The surface our antibody covers is a stretch of helices and a short loop, where aromatic and aliphatic side chains sit among charged ones. It belongs to the bacterial UPF0122 protein C819_02534, or possibly one domain of it. Every structure and binding effect here is computed, and none is measured.

Here is the target: MEKIVEQGFLYDFYGELLTEHQKKIYEDVVYNDYSLTEIARENGISRQGVHDLVRRCNHILLEYENKLHLVERFMKVKENVSQIEKLSENMEITREELAEKVRVLSRQILEEL

And here is the starting antibody Fv, numbered sequentially along each chain: VH: EVQLQQSGPVLVKPGASVKISCKASGYISRLEAFHWVRQSNGKSLEWIGRILIFISIASYKHNFKDKASLTVDKSSSTAYMELHSLTSEDSAVYYCAREDDDYWGQGTTLTVSS VL: QAVVTQESALTTSPGETVTLTCRSSTGAVEDKYQANWVQEKPDHLFTGLIAGTSDRIPGVPARFSGSLIGDKAALTITGAQTEDEAIYFCALVNYKNDVFGGGTKLTVL

Predicted starting complex, target first:
Amino acid sequence: MEKIVEQGFLYDFYGELLTEHQKKIYEDVVYNDYSLTEIARENGISRQGVHDLVRRCNHILLEYENKLHLVERFMKVKENVSQIEKLSENMEITREELAEKVRVLSRQILEEL
Amino acid sequence: EVQLQQSGPVLVKPGASVKISCKASGYISRLEAFHWVRQSNGKSLEWIGRILIFISIASYKHNFKDKASLTVDKSSSTAYMELHSLTSEDSAVYYCAREDDDYWGQGTTLTVSS
Amino acid sequence: QAVVTQESALTTSPGETVTLTCRSSTGAVEDKYQANWVQEKPDHLFTGLIAGTSDRIPGVPARFSGSLIGDKAALTITGAQTEDEAIYFCALVNYKNDVFGGGTKLTVL
């Protein structure tokens, strides 16, 4: 999984567990590409303080993922569904072959729920 | 193939709110996201935000957080964007797109005029 | 904030190979972004071409390819055709936030 994509999903799933202050600064740094200097000035803290806050937020998000694995499980389900969609577009596959592949992929999806 | 059908053009006065719809025809997974983009002056594209269908969680570009509200109706595979406190600066063509920018709606022209 | 820069216009001829580039003000594309490429044809017709920097969208002609060249993303059209005359946007994706370039107008004469 790409680090950039994983980071986005970590925030999607766990970001509401951060404080409002943490969310604001995290989003400004990570999503909106503001410089640490701009954010530090706006929030009345040091550049190092901004950096440290973002690092703590990343640690919190990863800690939840290490226990719950919601992002990992979501990504596995998403991949299996994508494969089912590709099978539905394959005009060269027999009905029997389609049914077997869909059965296998469906069971893999259920394993993650 | 997935097609995205947007609601029709809208003419409103400053200060109004408008809700634009984007309906996916065909199957779209609830594990996917919609995102919204506007095109002003016929050239520049601005990303507004995205909504992940499964958990109905939206993320916004900073300058659109107070301007836009994204929702989704999972049962009809329809995404909505509500735009608030409109000004003439908000006149643009608004697009929905599926994640990865692969399928785009036809656009909704919004005109804010006194 | 990041600024994404593309050539404003390029001219090519049928059968020639043309490369469009996409640069971020915040660093090398490889290190921070994935690149999506989108074609705009007349009457606001937007079609995805490339996602994930190099993954061709299903149904897109094989003459379109995406890559990295130095610190930029690139769209290469190998054997341009007259119907490829369009505006091409790149989107650099940073943690699910898309940043669009200004678009490149490709003229095929």
């Amino acid at each position: 999984m790409e680090k950039i994509v994983e980071q986005g999903f970590l925030y999607d799933f766990y970001g509401e567990l951060l404080t409002e202050h943490q969310k604001k600064i995290y989003e400004d740094v990570v999503y909106n590409d503001y410089s640490l200097t701009e954010i530090a000035r706006e929030n009345g803290i040091s550049r190092q303080g901004v950096h440290d806050l973002v690092r703590r937020c990343n640690h919190i998000l990863l800690e939840y993922e290490n226990k719950l694995h919601l992002v990992e499980r979501f990504m596995k389900v998403k991949e299996n569904v994508s494969q089912i969609e590709k099978l539905s577009e394959n005009m060269e596959i027999t009905r029997e072959e389609l049914a077997e592949k869909v059965r296998v992929l469906s069971r893999q999806i259920l394993e993650e729920l | 193939e997935v097609q995205l059908q947007q609601s029709g053009p809208v003419l409103v006065k400053p200060g109004a709110s408008v809700k634009i719809s984007c309906k996916a025809s065909g199957y779209i997974s609830r594990l996917e996201a919609f995102h919204w983009v506007r095109q002003s002056n016929g050239k520049s594209l601005e990303w507004i935000g995205r909504i992940l269908i499964f958990i109905s969680i939206a993320s916004y570009k900073h300058n659109f957080k107070d301007k836009a509200s994204l929702t989704v109706d999972k049962s009809s595979s329809t995404a909505y964007m509500e735009l608030h406190s409109l000004t003439s600066e908000d006149s643009a063509v608004y697009y929905c797109a599926r994640e990865d920018d692969d399928y785009w709606g036809q656009g909704t022209t919004l005109t804010v005029s006194s | 904030q990041a600024v994404v820069t593309q050539e404003s216009a390029l001219t090519t001829s049928p059968g020639e190979t043309v490369t469009l580039t996409c640069r971020s003000s915040t660093g090398a594309v490889e290190d921070k972004y994935q690149a999506n490429w989108v074609q705009e044809k007349p009457d606001h017709l937007f079609t995805g071409l490339i996602a994930g920097t190099s993954d061709r969208i299903p149904g897109v002609p094989a003459r379109f390819s995406g890559s990295l060249i130095g610190d930029k993303a690139a769209l290469t059209i190998t054997g341009a055709q007259t119907e490829d005359e369009a505006i091409y946007f790149c989107a650099l994706v940073n943690y699910k936030n898309d940043v669009f370039g200004g678009g490149t107008k490709l003229t095929v004469l």

At the outset, the heavy chain lies against target Phe9, Phe13, Phe74 and Val81, with salt bridges to Asp12, Glu27 and Lys78. The light chain reaches the target's first helix and the segment from Val30 to Tyr34.

We begin with heavy-chain p.Ser29Phe, which is predicted to enhance affinity. Neither side chain at this CDR-H1 position makes steady target contact, and heavy-chain Leu31 and Leu52 both lose touch with target Phe74. The contacts don't explain the gain, though the ring might help shape the loop. This becomes the best design so far.

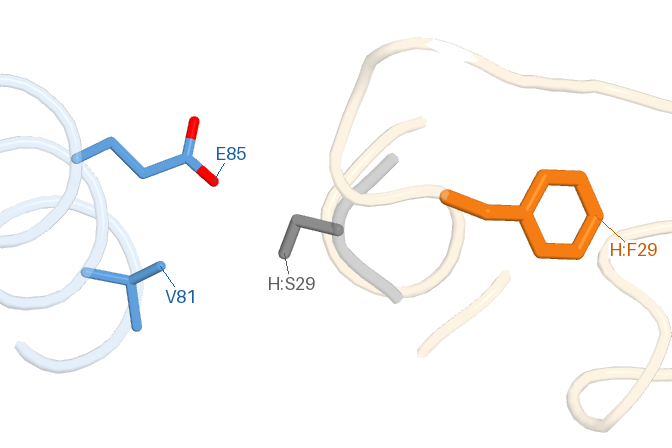
Heavy-chain p.Ser29Phe with target Val81 and Glu85; in close-ups, the old side chain is gray, the new one orange and the target blue. The close-ups each come from a single predicted structure, whose polar contacts are dashed; the description keeps to bonds found in a majority of the models.

After heavy-chain p.Leu52Arg, modelled binding remains comparable. This CDR-H2 leucine rests against target Phe9, Asp12 and Phe13. Arginine adds a salt bridge to Asp12 but gives up Phe13, perhaps an even trade. We keep leucine.

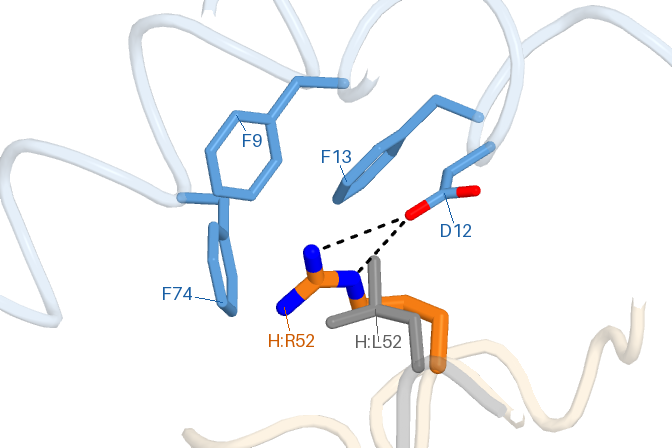
Heavy-chain p.Leu52Arg with target Phe9, Asp12, Phe13 and Phe74.

Heavy-chain p.Leu31Glu + light-chain p.Lys96Ser + p.Asn97Val, compared with the best design so far, produces much looser predicted binding, and no reliable pose. The substitutions put a charge where leucine met target Val81, shorten the lysine lying against Gly8, and remove the amide that hydrogen-bonded to Tyr31's backbone. Any could contribute.

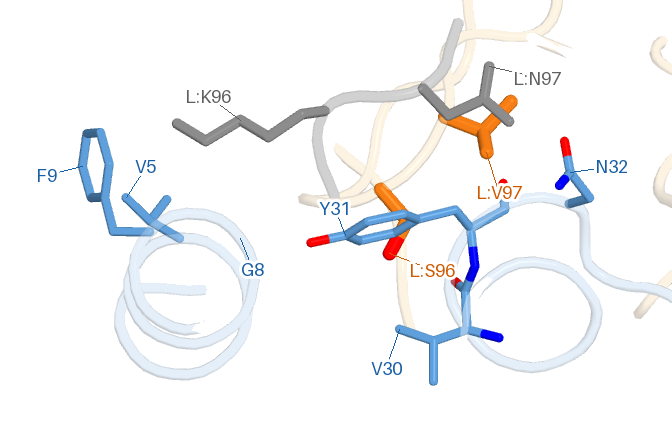
Light-chain p.Lys96Ser + p.Asn97Val, overlaid on the earlier pose, with target Gly8, Val30, Tyr31 and Asn32.

If we introduce light-chain p.Lys96Arg, we see steady predicted binding. This CDR-L3 arginine keeps the contact with target Gly8, reaches Tyr31 and pairs with Asp12. However, light-chain Asn97 stops packing against Tyr31, which may offset that. Lysine stays.

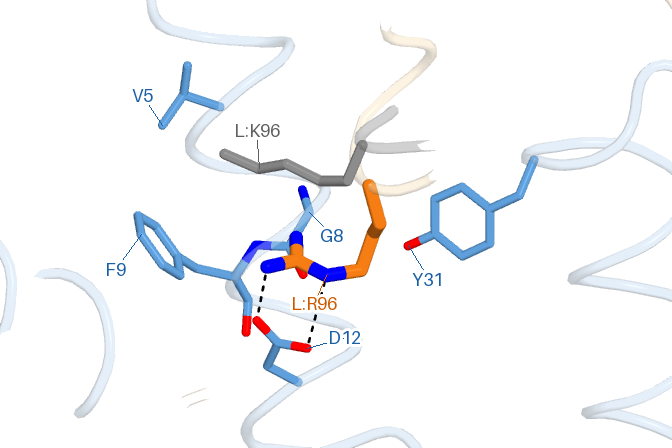
Light-chain p.Lys96Arg with target Gly8, Asp12 and Tyr31.

The mutant with heavy-chain p.Glu32Tyr + light-chain p.Asn94Ser + p.Tyr95Asp is a weaker predicted hit, and we set it aside. Heavy-chain position 32 loses its salt bridge to target Lys78, although heavy-chain Glu99 picks one up. In the light chain, serine loses asparagine's hydrogen bond to the target's Val30 backbone, while aspartate bonds to Gly8's backbone but leaves Tyr31. The new contacts apparently fail to compensate.

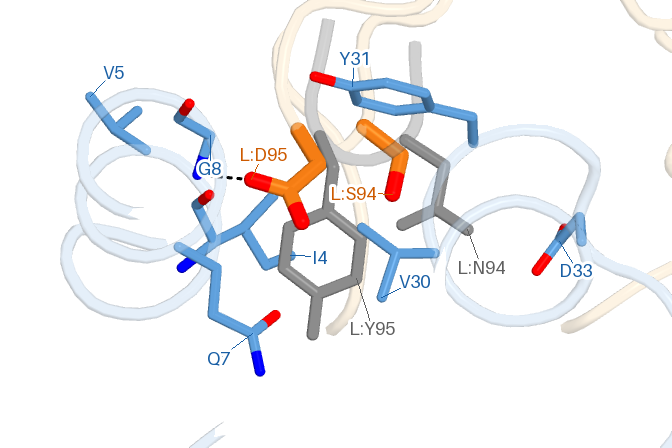
Light-chain p.Asn94Ser + p.Tyr95Asp with target Ile4, Gly8, Val30 and Tyr31.

Heavy-chain p.Leu31Phe + p.Leu52Thr + light-chain p.Asn94Asp is predicted to lower affinity sharply, leaving the pose uncertain. Phenylalanine may crowd target Val81, threonine offers less surface to Phe9 and Phe13, and aspartate cannot donate asparagine's hydrogen bond. We cannot separate these effects.

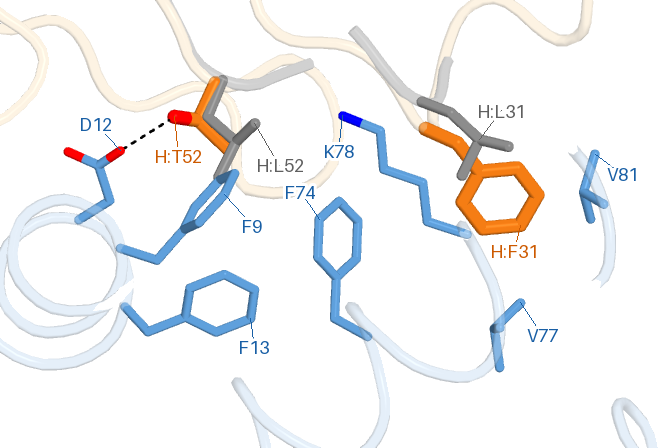
Heavy-chain p.Leu31Phe + p.Leu52Thr with target Phe9, Phe13 and Val81.

After heavy-chain p.Leu31Ala + p.Arg50Phe + p.Leu52Glu, computed binding deteriorates badly, with no trustworthy placement. Alanine offers target Val81 little to pack against. In CDR-H2, the arginine that paired with target Asp12 disappears and an acid arrives nearby, plausibly turning attraction into repulsion.

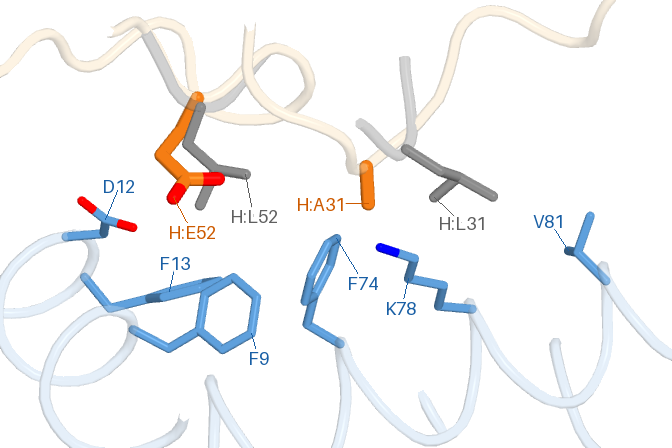
Heavy-chain p.Leu31Ala + p.Leu52Glu, overlaid on the earlier pose, with target Phe9, Asp12 and Val81.

Heavy-chain p.Ile28Thr + p.Phe54Tyr + light-chain p.Lys96Arg produces tighter predicted binding than the best design so far. Threonine keeps isoleucine's contact with target Val81 and hydrogen-bonds to Glu85 through both side chain and backbone. Tyrosine spans target Phe13 as well as Phe74, and heavy-chain Leu31 regains Phe74. Arginine leaves target Gly8 for Tyr11, Tyr31 and a salt bridge to Asp12. Since it made little difference alone, the gain probably involves the heavy-chain substitutions. We carry all three forward.

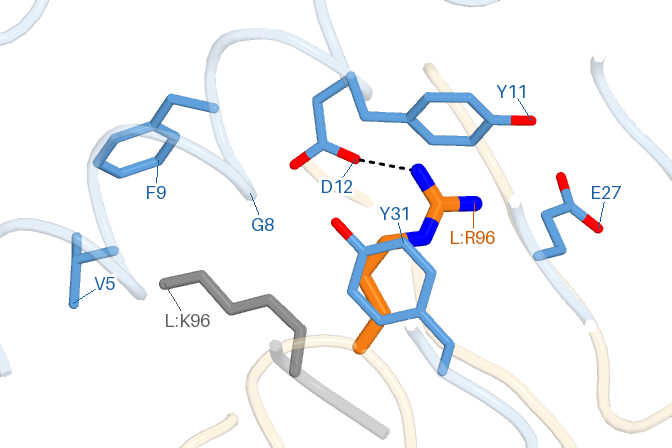
Light-chain p.Lys96Arg with target Tyr11, Asp12, Glu27 and Tyr31.

If we introduce heavy-chain p.Tyr27Trp + p.Tyr54Ser + light-chain p.Arg96Gly, we see far looser predicted binding and no dependable pose. Heavy-chain Tyr27 only grazed target Glu85. The likelier costs are losing the ring over target Phe13 and Phe74, and the arginine that engaged Tyr11, Asp12 and Tyr31.

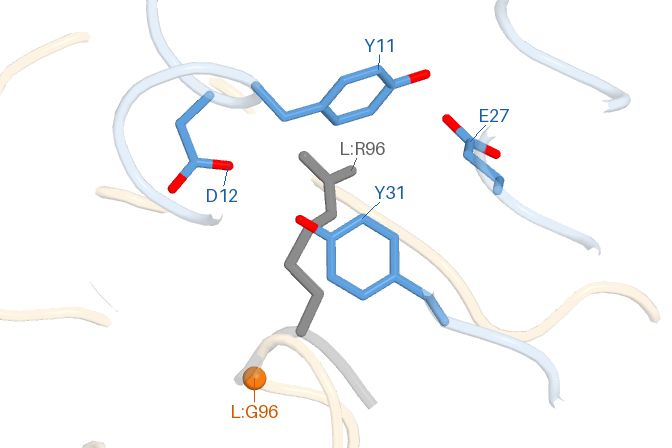
Light-chain p.Arg96Gly, overlaid on the earlier pose, with target Tyr11, Asp12 and Tyr31.

The mutant with light-chain p.Gln34Phe alone is a much weaker predicted hit, without a credible pose. This CDR-L1 glutamine touches target Met1. A rigid, nonpolar ring may fit poorly beside the target's amino terminus or disturb the antibody's own loops; that contact alone hardly explains so large a loss.

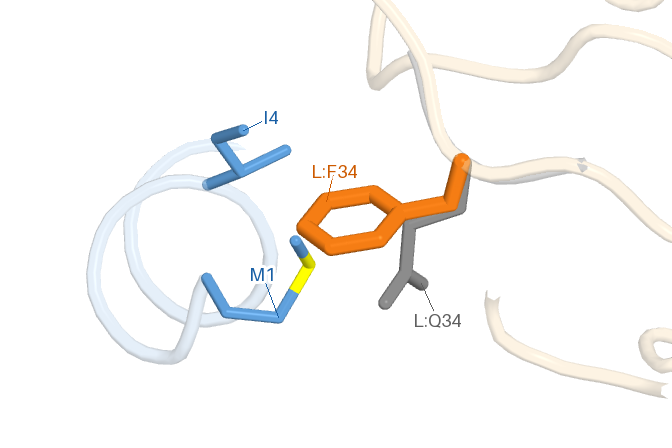
Light-chain p.Gln34Phe, overlaid on the earlier pose, with target Met1 and Ile4.

Heavy-chain p.Glu32Asp + p.Arg50Asp + p.Tyr54Trp is predicted to lower affinity greatly, and the complex cannot be placed with confidence. Charge reversal opposite target Asp12 is a natural suspect. But the shorter acid might also miss target Lys78, and tryptophan might be too bulky between Phe13 and Phe74.

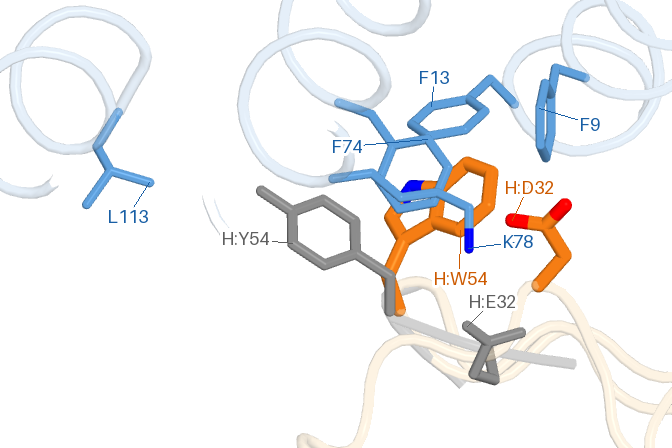
Heavy-chain p.Glu32Asp + p.Tyr54Trp, overlaid on the earlier pose, with target Phe13, Phe74 and Lys78.

After heavy-chain p.Leu52Arg + p.Ile57Met + light-chain p.Val93Tyr, modelled binding improves greatly. Arginine keeps target Phe9 and turns leucine's packing against Asp12 into a salt bridge. Methionine only brushes target Asp12 and Glu16, and tyrosine brushes Ile4, where valine had no steady contact. Light-chain Gln34 swaps target Met1 for a hydrogen bond to Glu2. The arginine was neutral earlier, when it cost a contact with target Phe13; now heavy-chain Tyr54 covers that ring, which may help. Still, the credit belongs to the set, and this becomes the best design so far.

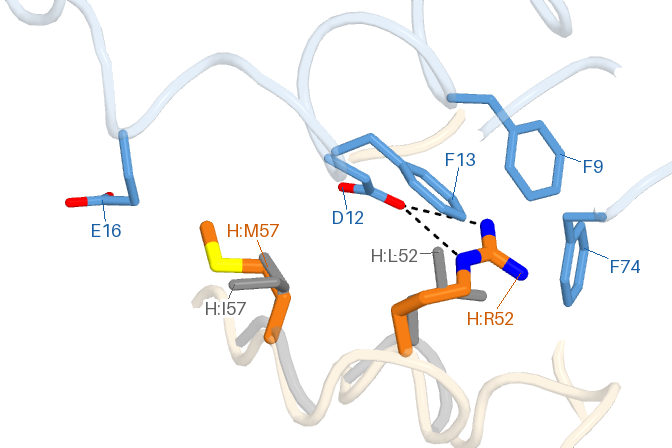
Heavy-chain p.Leu52Arg + p.Ile57Met with target Phe9, Asp12 and Glu16.

Heavy-chain p.Tyr54Gly + light-chain p.Thr26Asn + p.Tyr33Pro produces far looser computed binding than that design. Glycine abandons target Phe13 and Phe74. In CDR-L1, proline loses tyrosine's hydrogen bond to target Asp33, and asparagine only skims that residue where threonine packed against it. Light-chain Asn94 also stops packing on target Tyr31. Both chains seem to lose their grip.

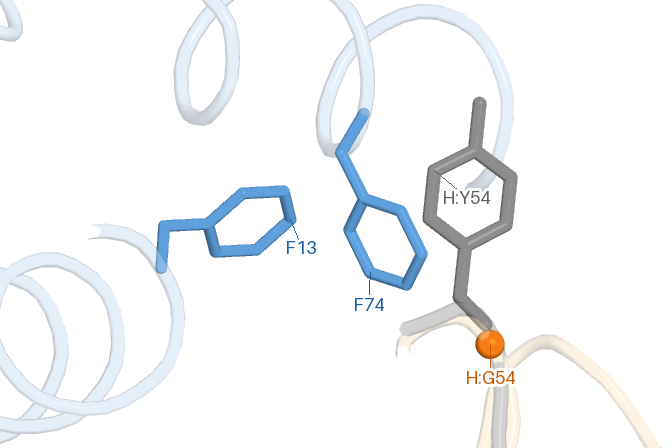
Heavy-chain p.Tyr54Gly with target Phe13 and Phe74.

If we introduce heavy-chain p.Leu31Asp + p.Arg52Leu + light-chain p.Ile57Val, predicted binding is much looser and the pose unresolved. Aspartate replaces a leucine that lay against nonpolar target Phe74 and Val81, while reverting the arginine removes its salt bridge to Asp12. The light-chain isoleucine, in CDR-L2, had no steady target contact, so the heavy-chain substitutions seem likelier causes.

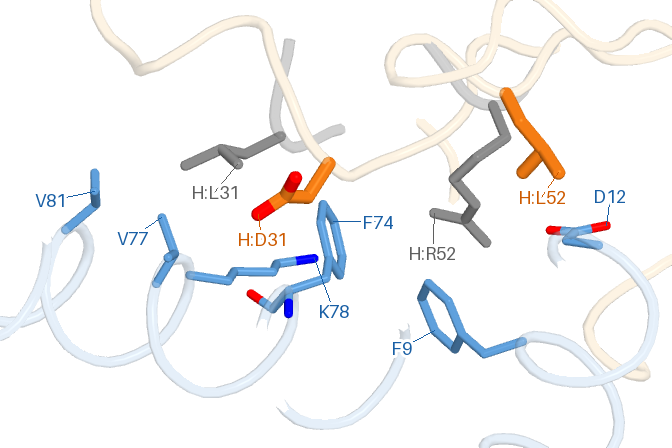
Heavy-chain p.Leu31Asp + p.Arg52Leu, overlaid on the earlier pose, with target Asp12, Phe74 and Val81.

The mutant with heavy-chain p.Thr28Asp is a far weaker predicted hit, with no convincing pose. Threonine packed against target Val81 and hydrogen-bonded to Glu85. Both it and the original isoleucine are uncharged and branched, whereas aspartate probably repels Glu85 and suits Val81 poorly.

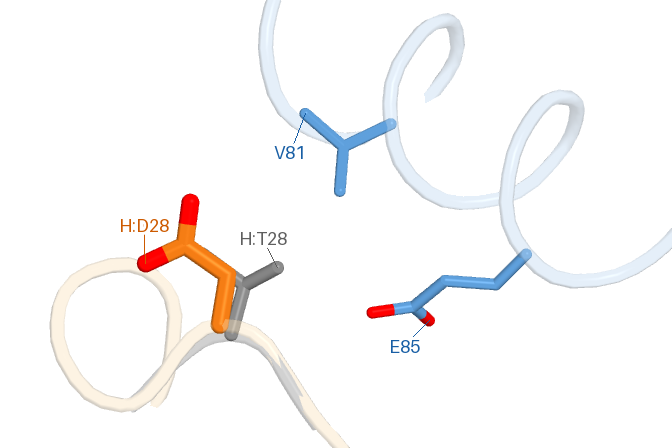
Heavy-chain p.Thr28Asp, overlaid on the earlier pose, with target Val81 and Glu85.

Light-chain p.Asn94Val is predicted to lower affinity steeply, again without a reliable pose. By now this CDR-L3 asparagine packs against target Tyr31 and hydrogen-bonds to its backbone. Valine's side chain cannot make that bond. Serine and aspartate here also appeared in poorer mutants, suggesting that the amide itself matters.

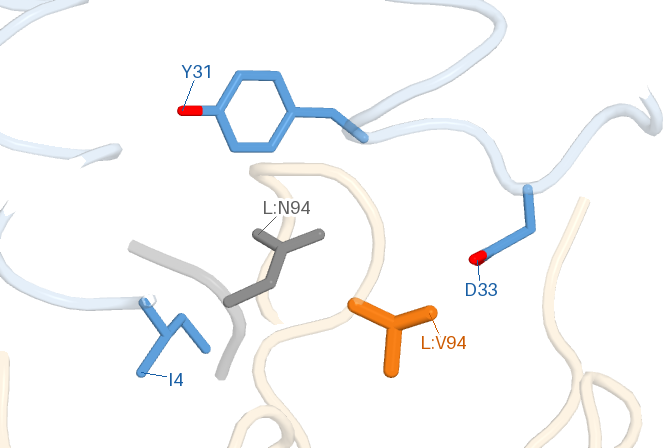
Light-chain p.Asn94Val, overlaid on the earlier pose, with target Ile4, Tyr31 and Asp33.

The best design overall therefore carries heavy-chain p.Ile28Thr + p.Ser29Phe + p.Leu52Arg + p.Phe54Tyr + p.Ile57Met + light-chain p.Val93Tyr + p.Lys96Arg. It is predicted to bind far better than the start, with a confidently modelled interface.

Here is its sequence: VH: EVQLQQSGPVLVKPGASVKISCKASGYTFRLEAFHWVRQSNGKSLEWIGRIRIYISMASYKHNFKDKASLTVDKSSSTAYMELHSLTSEDSAVYYCAREDDDYWGQGTTLTVSS VL: QAVVTQESALTTSPGETVTLTCRSSTGAVEDKYQANWVQEKPDHLFTGLIAGTSDRIPGVPARFSGSLIGDKAALTITGAQTEDEAIYFCALYNYRNDVFGGGTKLTVL

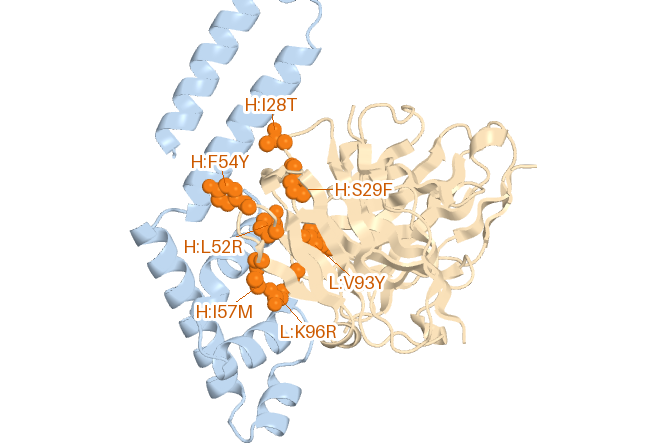
The whole final complex, with the target pale blue, the antibody pale orange and side chains that differ from the start as orange spheres.

So what does this target want? On the heavy chain, the predictions favor leucine at 31 and tyrosine at 54 over the target's nonpolar patch of Phe13, Phe74 and Val81. Around it, they favor complementary partners: arginines at 50 and 52 for target Asp12, glutamate at 32 for Lys78, and threonine at 28 for Val81 and Glu85. They also favor phenylalanine at 29, despite its lack of steady contact.

On the light chain, they favor asparagines at 94 and 97 for the target's Tyr31 backbone, tyrosine at 95 against Val5 and Phe9, and arginine at 96, which ends up against Tyr11 and Tyr31 and paired with Glu27. Light-chain Thr26, Lys32 and Tyr33 hold target Asp33, while light-chain Gln34 bonds to target Glu2.

The clearest predicted penalties, each from a lone substitution, come from aspartate at heavy-chain 28, phenylalanine at light-chain 34 and valine at light-chain 94. The combined mutants also argue, less directly, against acids facing target Asp12 or the nonpolar patch, and against stripping the ring from heavy-chain 54.